# A nanobody against a helix and two loops of fructose-2,6-bisphosphatase

The surface covered by this nanobody was a short, mostly nonpolar stretch of helix and its neighbouring loops on a fructose-2,6-bisphosphatase from Alphaproteobacteria. All structures and binding outcomes described here were computed, and none was measured in an experiment.

Target sequence: MRLIYFSHPEVVIDPAVPVPDWSLTAPGRARLAPLVALGWPGDGVRIVASPERKAQETAAALGRPFVTDPETGEIDRSSTGYLPAAEHERQADLLFAHPQDSANGWERAVDAQARMVAALARHGAGGDLLFVGHGAVGTLLWCHVSGRPIARAEDQPRGGCVWMAEGDQGGWRPLHPWRPVEALD

Starting nanobody: QVQLQESGGGLVQPGGSLRLSCAASGFNFSKNDMYWVRQAPEKGLEWVSTIRAGGNTTIYKESVKGRFTVSRDNAKNTLYLQMNSLKPEDAAQYYCATNAQVIIVPVRMYRGQGTQVTVSS

Here is the predicted structure of the unmutated complex.
């Protein structure tokens, strides 16, 4: 079976809005147009979306039925809320560099990976599967399915990227790491 | 049942123009986004343009931006593609498409039979 992970495209950053409630930008939505026009990810692929607004908007824009799994959200960073870009990048570096530690109250990378692996186990028995979610937890699941250590080097280059694997709970075979949606054929 | 019928293809020289039409029936045309996609020999399907249900938003593949214009007439249930400054690489079978839900049937992609565009000197 194919396992597909799709991170939401660019979001409107608004410090006055809780991070889980940020919406896609208009340019970010427009990046979905080729996928939608071609019927991606294909008929019969089951879709599971993160509960966060940006992921819900991304899944909805694909125009196909999906279910929501509350355990597939991004790293819980409610302890800091919004951070300016340079500070956010430093926190993300700590998250990946020290996966067993919490920096400034952020969810630990190992805990987030564990809940994503559990989500894969809940949904992974019924055929081809697409997760619609986020960069950090998507990278953590990628590290698990590819057998690689948790590392920032595995992170996506930008939002709106896809990685793929195939197999089942007995073993996953990576097909490709993060690629922008524009590079899919 | 959903039906999409493309027309207006033909043979043109490089730099020429064509206007494609897509007649639609069997679904609520005015409530659905519409797409143009194309397929050249030995290539997969390629997205060309999108027009949203209200007609206010159009999106184009970068290589056709400025040369192609998508439009719709919701009163006639018709989608159009004006193709100007045609290049050899635009030669393909052109299809209109939509993702639509018909009562009882899950959302799925619908595509017509296509119309051939040939560009040769």
């Amino acid at each position: 079976m194919r396992l597909i992970y799709f991170s939401h495209p660019e979001v409107v950053i608004d410090p006055a809005v809780p991070v889980p409630d940020w919406s896609l930008t208009a340019p970010g939505r427009a990046r979905l147009a080729p996928l939608v026009a071609l019927g991606w990810p294909g008929d019969g692929v089951r879709i599971v979306a993160s509960p966060e607004r940006k992921a819900q908007e991304t899944a909805a824009a694909l125009g196909r039925p999906f279910v929501t799994d509350p355990e597939t959200g991004e790293i819980d960073r409610s302890s800091t809320g919004y951070l300016p870009a340079a500070e956010h990048e430093r926190q993300a570096d700590l998250l990946f560099a020290h996966p067993q530690d919490s920096a400034n109250g952020w969810e630990r990378a190992v805990d987030a990976q564990a809940r994503m692996v559990a989500a894969l186990a809940r949904h992974g028995a019924g055929g081809d599967l697409l997760f619609v979610g986020h960069g950090a937890v998507g990278t953590l699941l990628w590290c698990h399915v590819s057998g690689r250590p948790i590392a920032r080097a595995e992170d996506q280059p930008r939002g709106g990227c896809v990685w793929m694997a195939e197999g089942d709970q007995g073993g996953w075979r990576p097909l490709h790491p993060w690629r922008p949606v524009e590079a899919l054929d | 049942q959903v039906q999409l019928q493309e027309s207006g293809g033909g043979l043109v020289q490089p730099g020429g123009s064509l206007r494609l039409s897509c007649a639609a029936s069997g679904f609520n045309f005015s409530k659905n986004d519409m797409y143009w996609v194309r397929q050249a020999p030995e290539k997969g399907l390629e997205w060309v343009s999108t027009i949203r249900a209200g007609g206010n938003t159009t999106i184009y593949k970068e290589s056709v931006k400025g040369r192609f214009t998508v439009s719709r007439d919701n009163a006639k249930n018709t989608l159009y593609l004006q193709m100007n400054s045609l290049k050899p690489e635009d030669a393909a079978q052109y299809y209109c498409a939509t993702n639509a839900q018909v009562i009882i049937v899950p959302v799925r992609m619908y595509r017509g039979q296509g119309t051939q565009v040939t560009v040769s000197s």

Numbering runs sequentially along each chain and follows no antibody scheme. At the start, the binder's Tyr35, Val37, Trp47 and Met109 together covered target Ala33, Pro34 and Val36 through Gly39, while its Asn99 hydrogen-bonded to the backbone of target Val36. Each mutant was made from, and compared with, the best design so far, called the reference.

## CDR2 and the contacts along the helix

N56G + N99R changed the binder's Asn56, which had no steady contact from CDR2, and Asn99, the CDR3 partner of target Val36. Predicted affinity decreased sharply, and the mutant could not be placed reliably on the target. A long, charged arginine may have fitted poorly where a compact amide had bonded, although the edits were not separated.

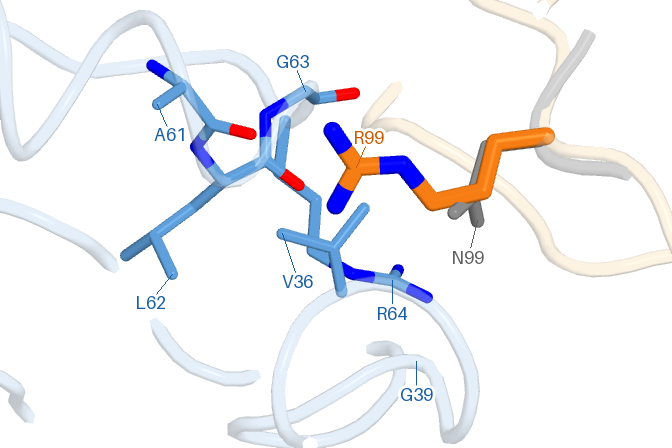
N99R laid onto the reference pose, with the old side chain gray, the new one orange and target residues, including Val36 and Arg64, blue. Here and below, any dashes link polar atoms that lie close in one sampled model; only those that persist from model to model count as bonds in the text.

T50L + I59Y enlarged two CDR2 residues that only grazed target Ala33. The pair came out far behind in the prediction. No dependable binding geometry emerged, perhaps because the larger side chains crowded the helix.

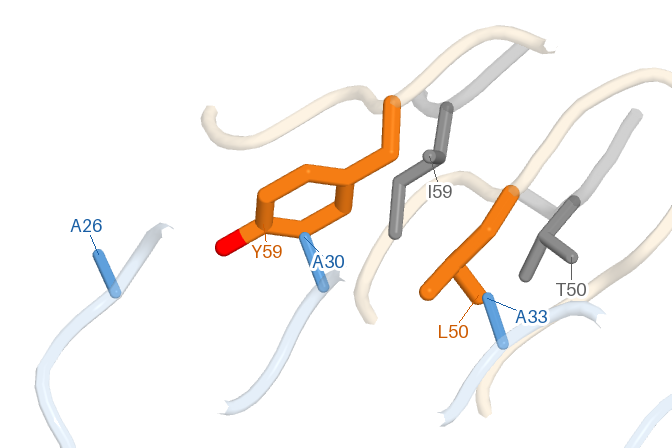
T50L and I59Y with target Ala26, Ala30 and Ala33.

Y35N replaced the CDR1 tyrosine that lay against target Val36 and Ala37. Computed binding stayed about level, and the reference was kept. Asn35 still touched target Ala37 but no longer Val36, binder Met109 lost Ala37, and binder Arg52 came near the like-charged target Arg29. The aromatic ring was apparently dispensable in this design.

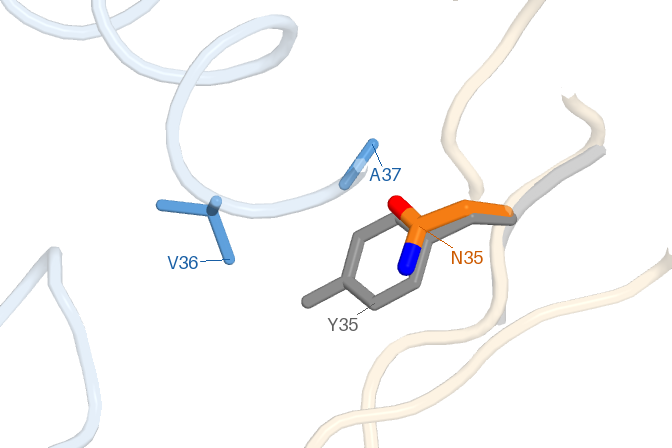
Y35N beside target Val36 and Ala37.

T50L alone altered the CDR2 threonine that brushed target Ala33. It scored far below the reference in predicted binding and had no convincing pose. This edit was thus enough for a large loss without I59Y. Even a lightly touching position may need a small or polar side chain.

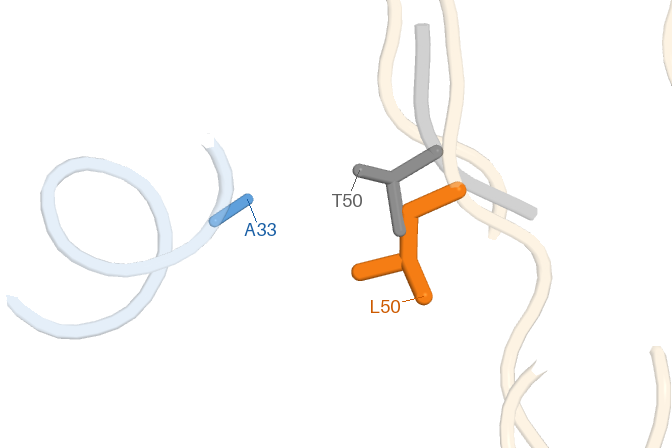
T50L next to target Ala33.

Y35M + M109L exchanged the binder's tyrosine over target Val36 and Ala37 and its CDR3 methionine over Ala37, Leu38 and Gly39. Computed binding went down steeply, leaving no trustworthy contacts to inspect. Both replacements were hydrophobic, which suggests that shape mattered as well as nonpolar character at one or both sites.

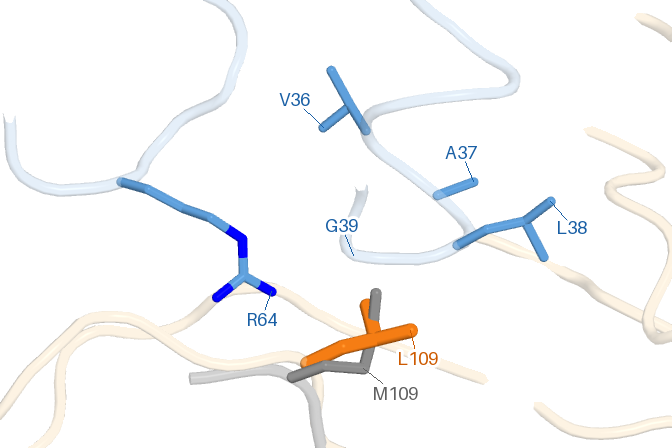
M109L overlaid on the reference pose, with target Ala37, Leu38 and Gly39.

## The rim in CDR3 and CDR1

V107Q put an amide in place of a CDR3 valine that lightly touched target Gly63 and Arg64. Predicted affinity decreased greatly, and the binder's placement became uncertain. A longer, polar side chain may have suited this edge poorly or changed the shape of CDR3.

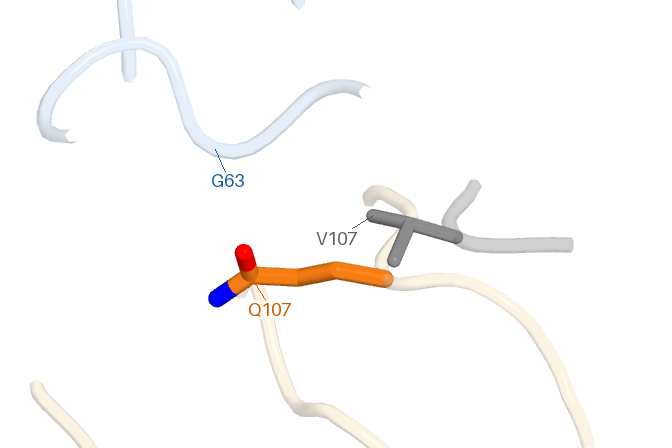
V107Q near target Gly63.

K31D reversed the charge of a CDR1 lysine with no lasting target contact. This mutant came out far ahead in the prediction and became the reference. Asp31 made no steady contact either, so direct contacts did not explain the gain. Because the target sequence has more acidic than basic residues, long-range attraction was not an obvious explanation.

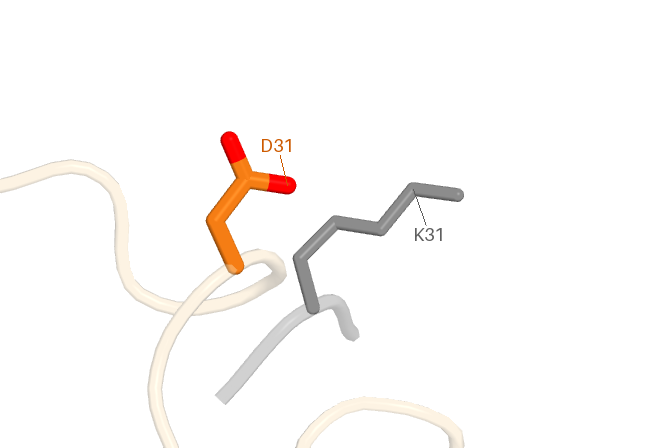
K31D, with no target residue close enough to draw.

## CDR3 at the target's loops, and Tyr35 at its helix

R108W + M109D changed two CDR3 neighbours. In the reference, Arg108 rested on target Asp43, while Met109 covered target Leu38 and Gly39 and bonded through its own backbone to Asp43. Computed binding went far down, with no reliable pose. Removing a positive charge and adding a negative one beside an aspartate could have caused repulsion, and the bulk of tryptophan may have contributed.

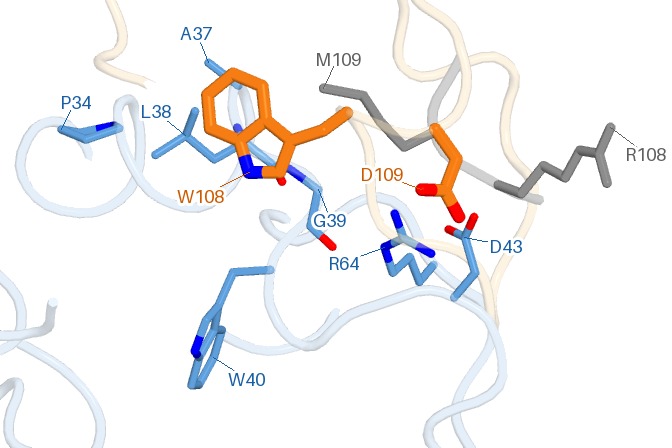
R108W and M109D laid onto the reference pose near target Leu38, Gly39 and Asp43.

Y35L + R108S shortened the binder side chains that met target Val36 and Ala37 and, in the loop, Asp43. The prediction put this mutant far behind and gave it no settled position. Since Y35N had been tolerated, suspicion fell on losing the arginine, though leucine need not behave like asparagine.

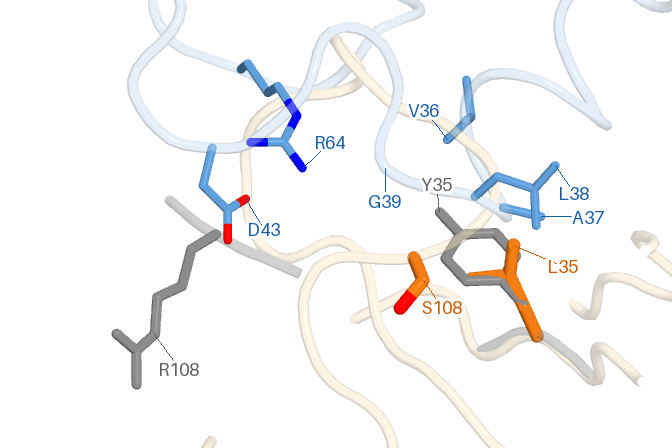
Y35L and R108S on the reference pose, with target Val36, Ala37 and Asp43.

Y35W + V107P altered the same binder tyrosine along with Val107, which by then lay against target Arg64 and Pro65. Predicted affinity showed a large decrease, and no credible complex was obtained. Tryptophan might have crowded the helix, or proline might have bent CDR3 unfavourably.

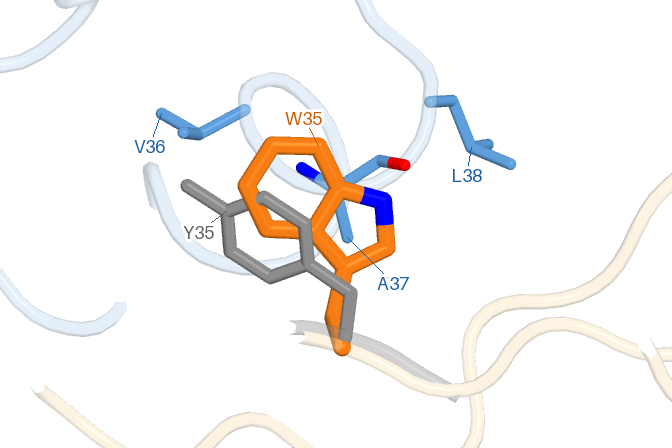
Y35W overlaid on the reference pose beside target Val36, Ala37 and Leu38.

I104N + M109T replaced a CDR3 isoleucine without a steady partner and the methionine that met target Leu38, Gly39 and Asp43. Computed binding went up, and both edits joined K31D in the reference. Thr109 gave up Leu38 but kept Gly39 and the backbone bond to Asp43, adding hydrogen bonds to target Asp43 and Arg64. Asn104 found no partner. A short hydroxyl side chain plausibly suited these charged loop residues, although neither edit was tested alone.

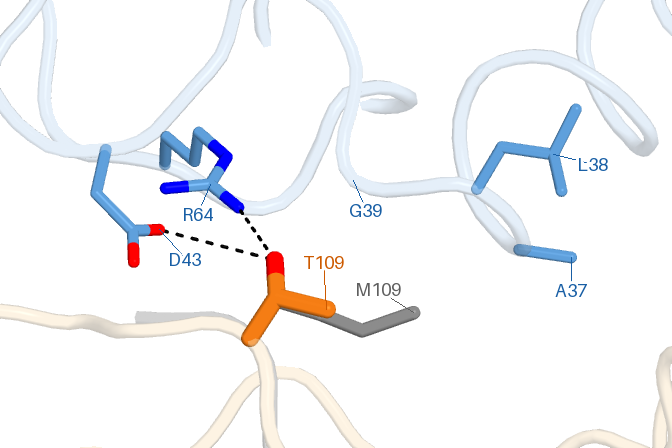
M109T among target Leu38, Gly39, Asp43 and Arg64.

## Around the target's Arg64

N99R + V107I changed binder Asn99, now bonded to target Arg64 as well as the Val36 backbone, and binder Val107, which leaned on Arg64 and Pro65. The mutant scored far below the reference in predicted binding. Arg99 formed a salt bridge with target Asp43 and bonded to the backbone of Leu62 and Gly63, but pressed against the positive Arg64. Ile107 retained only Pro65, and binder Thr109 lost its backbone bond to Asp43 and its bond to Arg64. Repulsion and the disturbed bonds may have outweighed the new contacts.

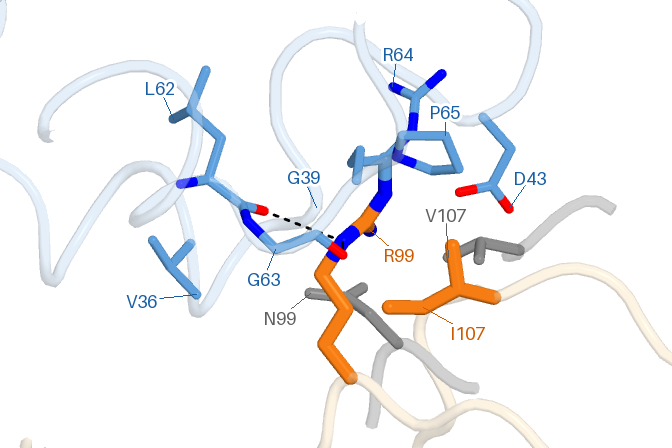
N99R and V107I with target Asp43, Leu62, Gly63, Arg64 and Pro65.

V107P + T109S edited that valine and the binder threonine that engaged target Gly39, Asp43 and Arg64. Predicted affinity decreased by a wide margin. Pro107 touched only target Pro65, while Ser109 kept the backbone bond to Asp43 and the bond to Arg64 but lost Gly39 and the side-chain bond to Asp43. Elsewhere in the binder, Ile59 gained target Ala33, Leu45 left Leu38, and Asn99 released Arg64. The branched side chains of valine and threonine may have helped seat the loop.

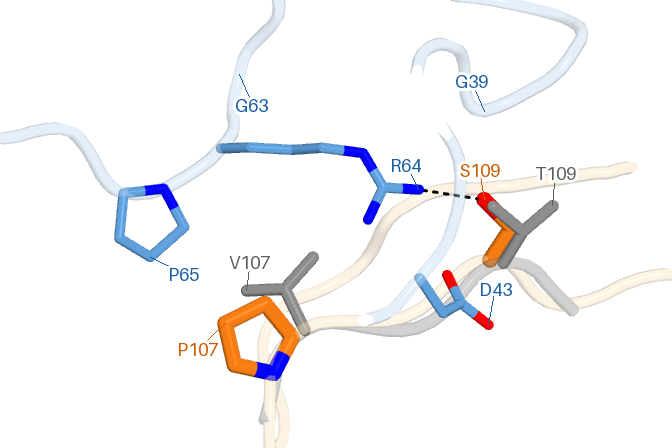
V107P and T109S with target Gly39, Asp43, Arg64 and Pro65.

## The outskirts of the CDRs

N28T swapped a CDR1 asparagine that had no regular contact with the target. Computed binding was essentially unchanged, and the edit was not carried forward. Thr28 also stayed clear, consistent with a mild substitution outside the interface.

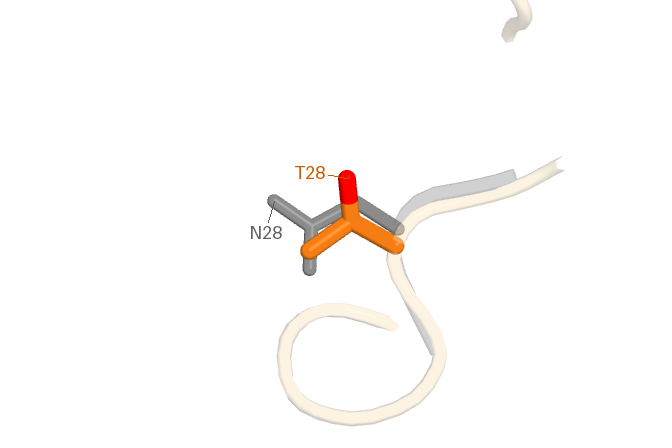
N28T, with no target residue within drawing distance.

R52D + I103G reversed a charge in CDR2 and removed a side chain in CDR3, neither in steady contact with the target. Predicted affinity increased, making this mutant the reference. The new residues also lacked partners, but the backbone of binder Val107 gained a hydrogen bond to target Arg64. Glycine may have let CDR3 settle closer, or aspartate may have eased repulsion from nearby target arginines.

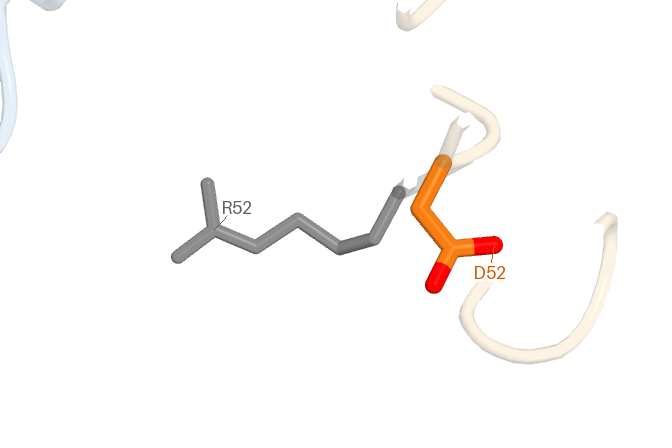
R52D, with no target residue near enough to show.

## Between the helix and the loops

N99R + P106E replaced the binder asparagine linking target Val36 and Arg64, and a CDR3 proline without a stable contact. The mutant came out far behind in the prediction. Arg99 lay against target Val36 and Arg64 and bonded to the Leu62 backbone, while Glu106 found no partner. Binder Val107 lost its hold on Arg64, and Thr109 left Gly39. All three mutants containing N99R had fared badly, pointing to arginine's size or charge, though it was never isolated.

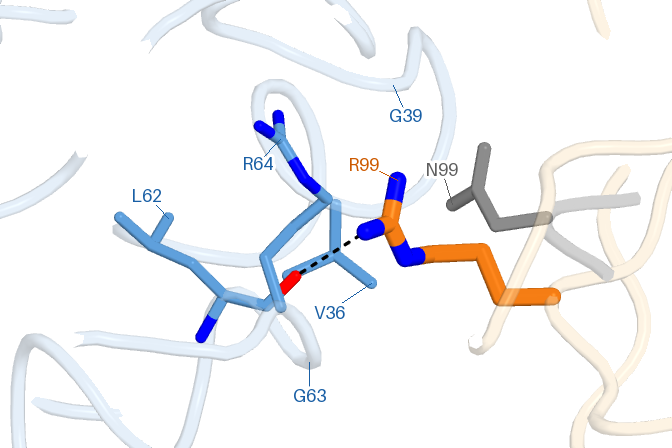
N99R with target Val36, Leu62 and Arg64.

Y35F + R108Y removed the hydroxyl from the binder tyrosine over target Val36 and Ala37 and replaced the arginine on target Asp43. Computed binding went down heavily, and the pose was unresolved. As in the other mutants that replaced Arg108, losing a positive charge beside Asp43 was a plausible cause, but an effect of Y35F could not be excluded.

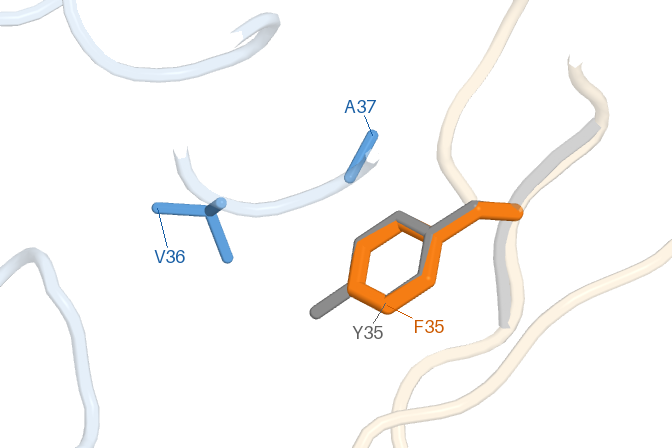
Y35F laid onto the reference pose, with target Val36 and Ala37.

## The whole interface

The best design carried K31D + R52D + I103G + I104N + M109T. It came out far ahead of the start in predicted binding, with a confidently modelled interface.

Final nanobody: QVQLQESGGGLVQPGGSLRLSCAASGFNFSDNDMYWVRQAPEKGLEWVSTIDAGGNTTIYKESVKGRFTVSRDNAKNTLYLQMNSLKPEDAAQYYCATNAQVGNVPVRTYRGQGTQVTVSS

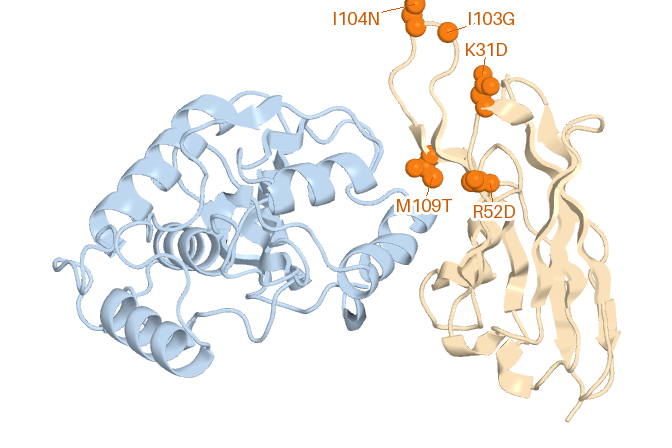
The final complex, with the target pale blue, the binder pale orange and side chains that differ from the start as orange spheres.

The predictions favoured a nonpolar face against the target's helix, supplied by binder Tyr35 and the unedited framework residues Val37, Leu45 and Trp47, although position 35 also tolerated asparagine. Around target Asp43 and Arg64, they favoured a closely fitted CDR3: a compact amide at 99, valine at 107, arginine at 108 and a small, branched hydrogen-bonding threonine at 109. Away from the contacts, they preferred aspartate at binder position 31 and the pairing of Asp52 with Gly103.

The clearest edits to avoid were T50L and V107Q, each costly alone in the prediction. Paired edits also argued, less directly, against arginine at 99, proline at 107, aspartate at 109 and replacing Arg108.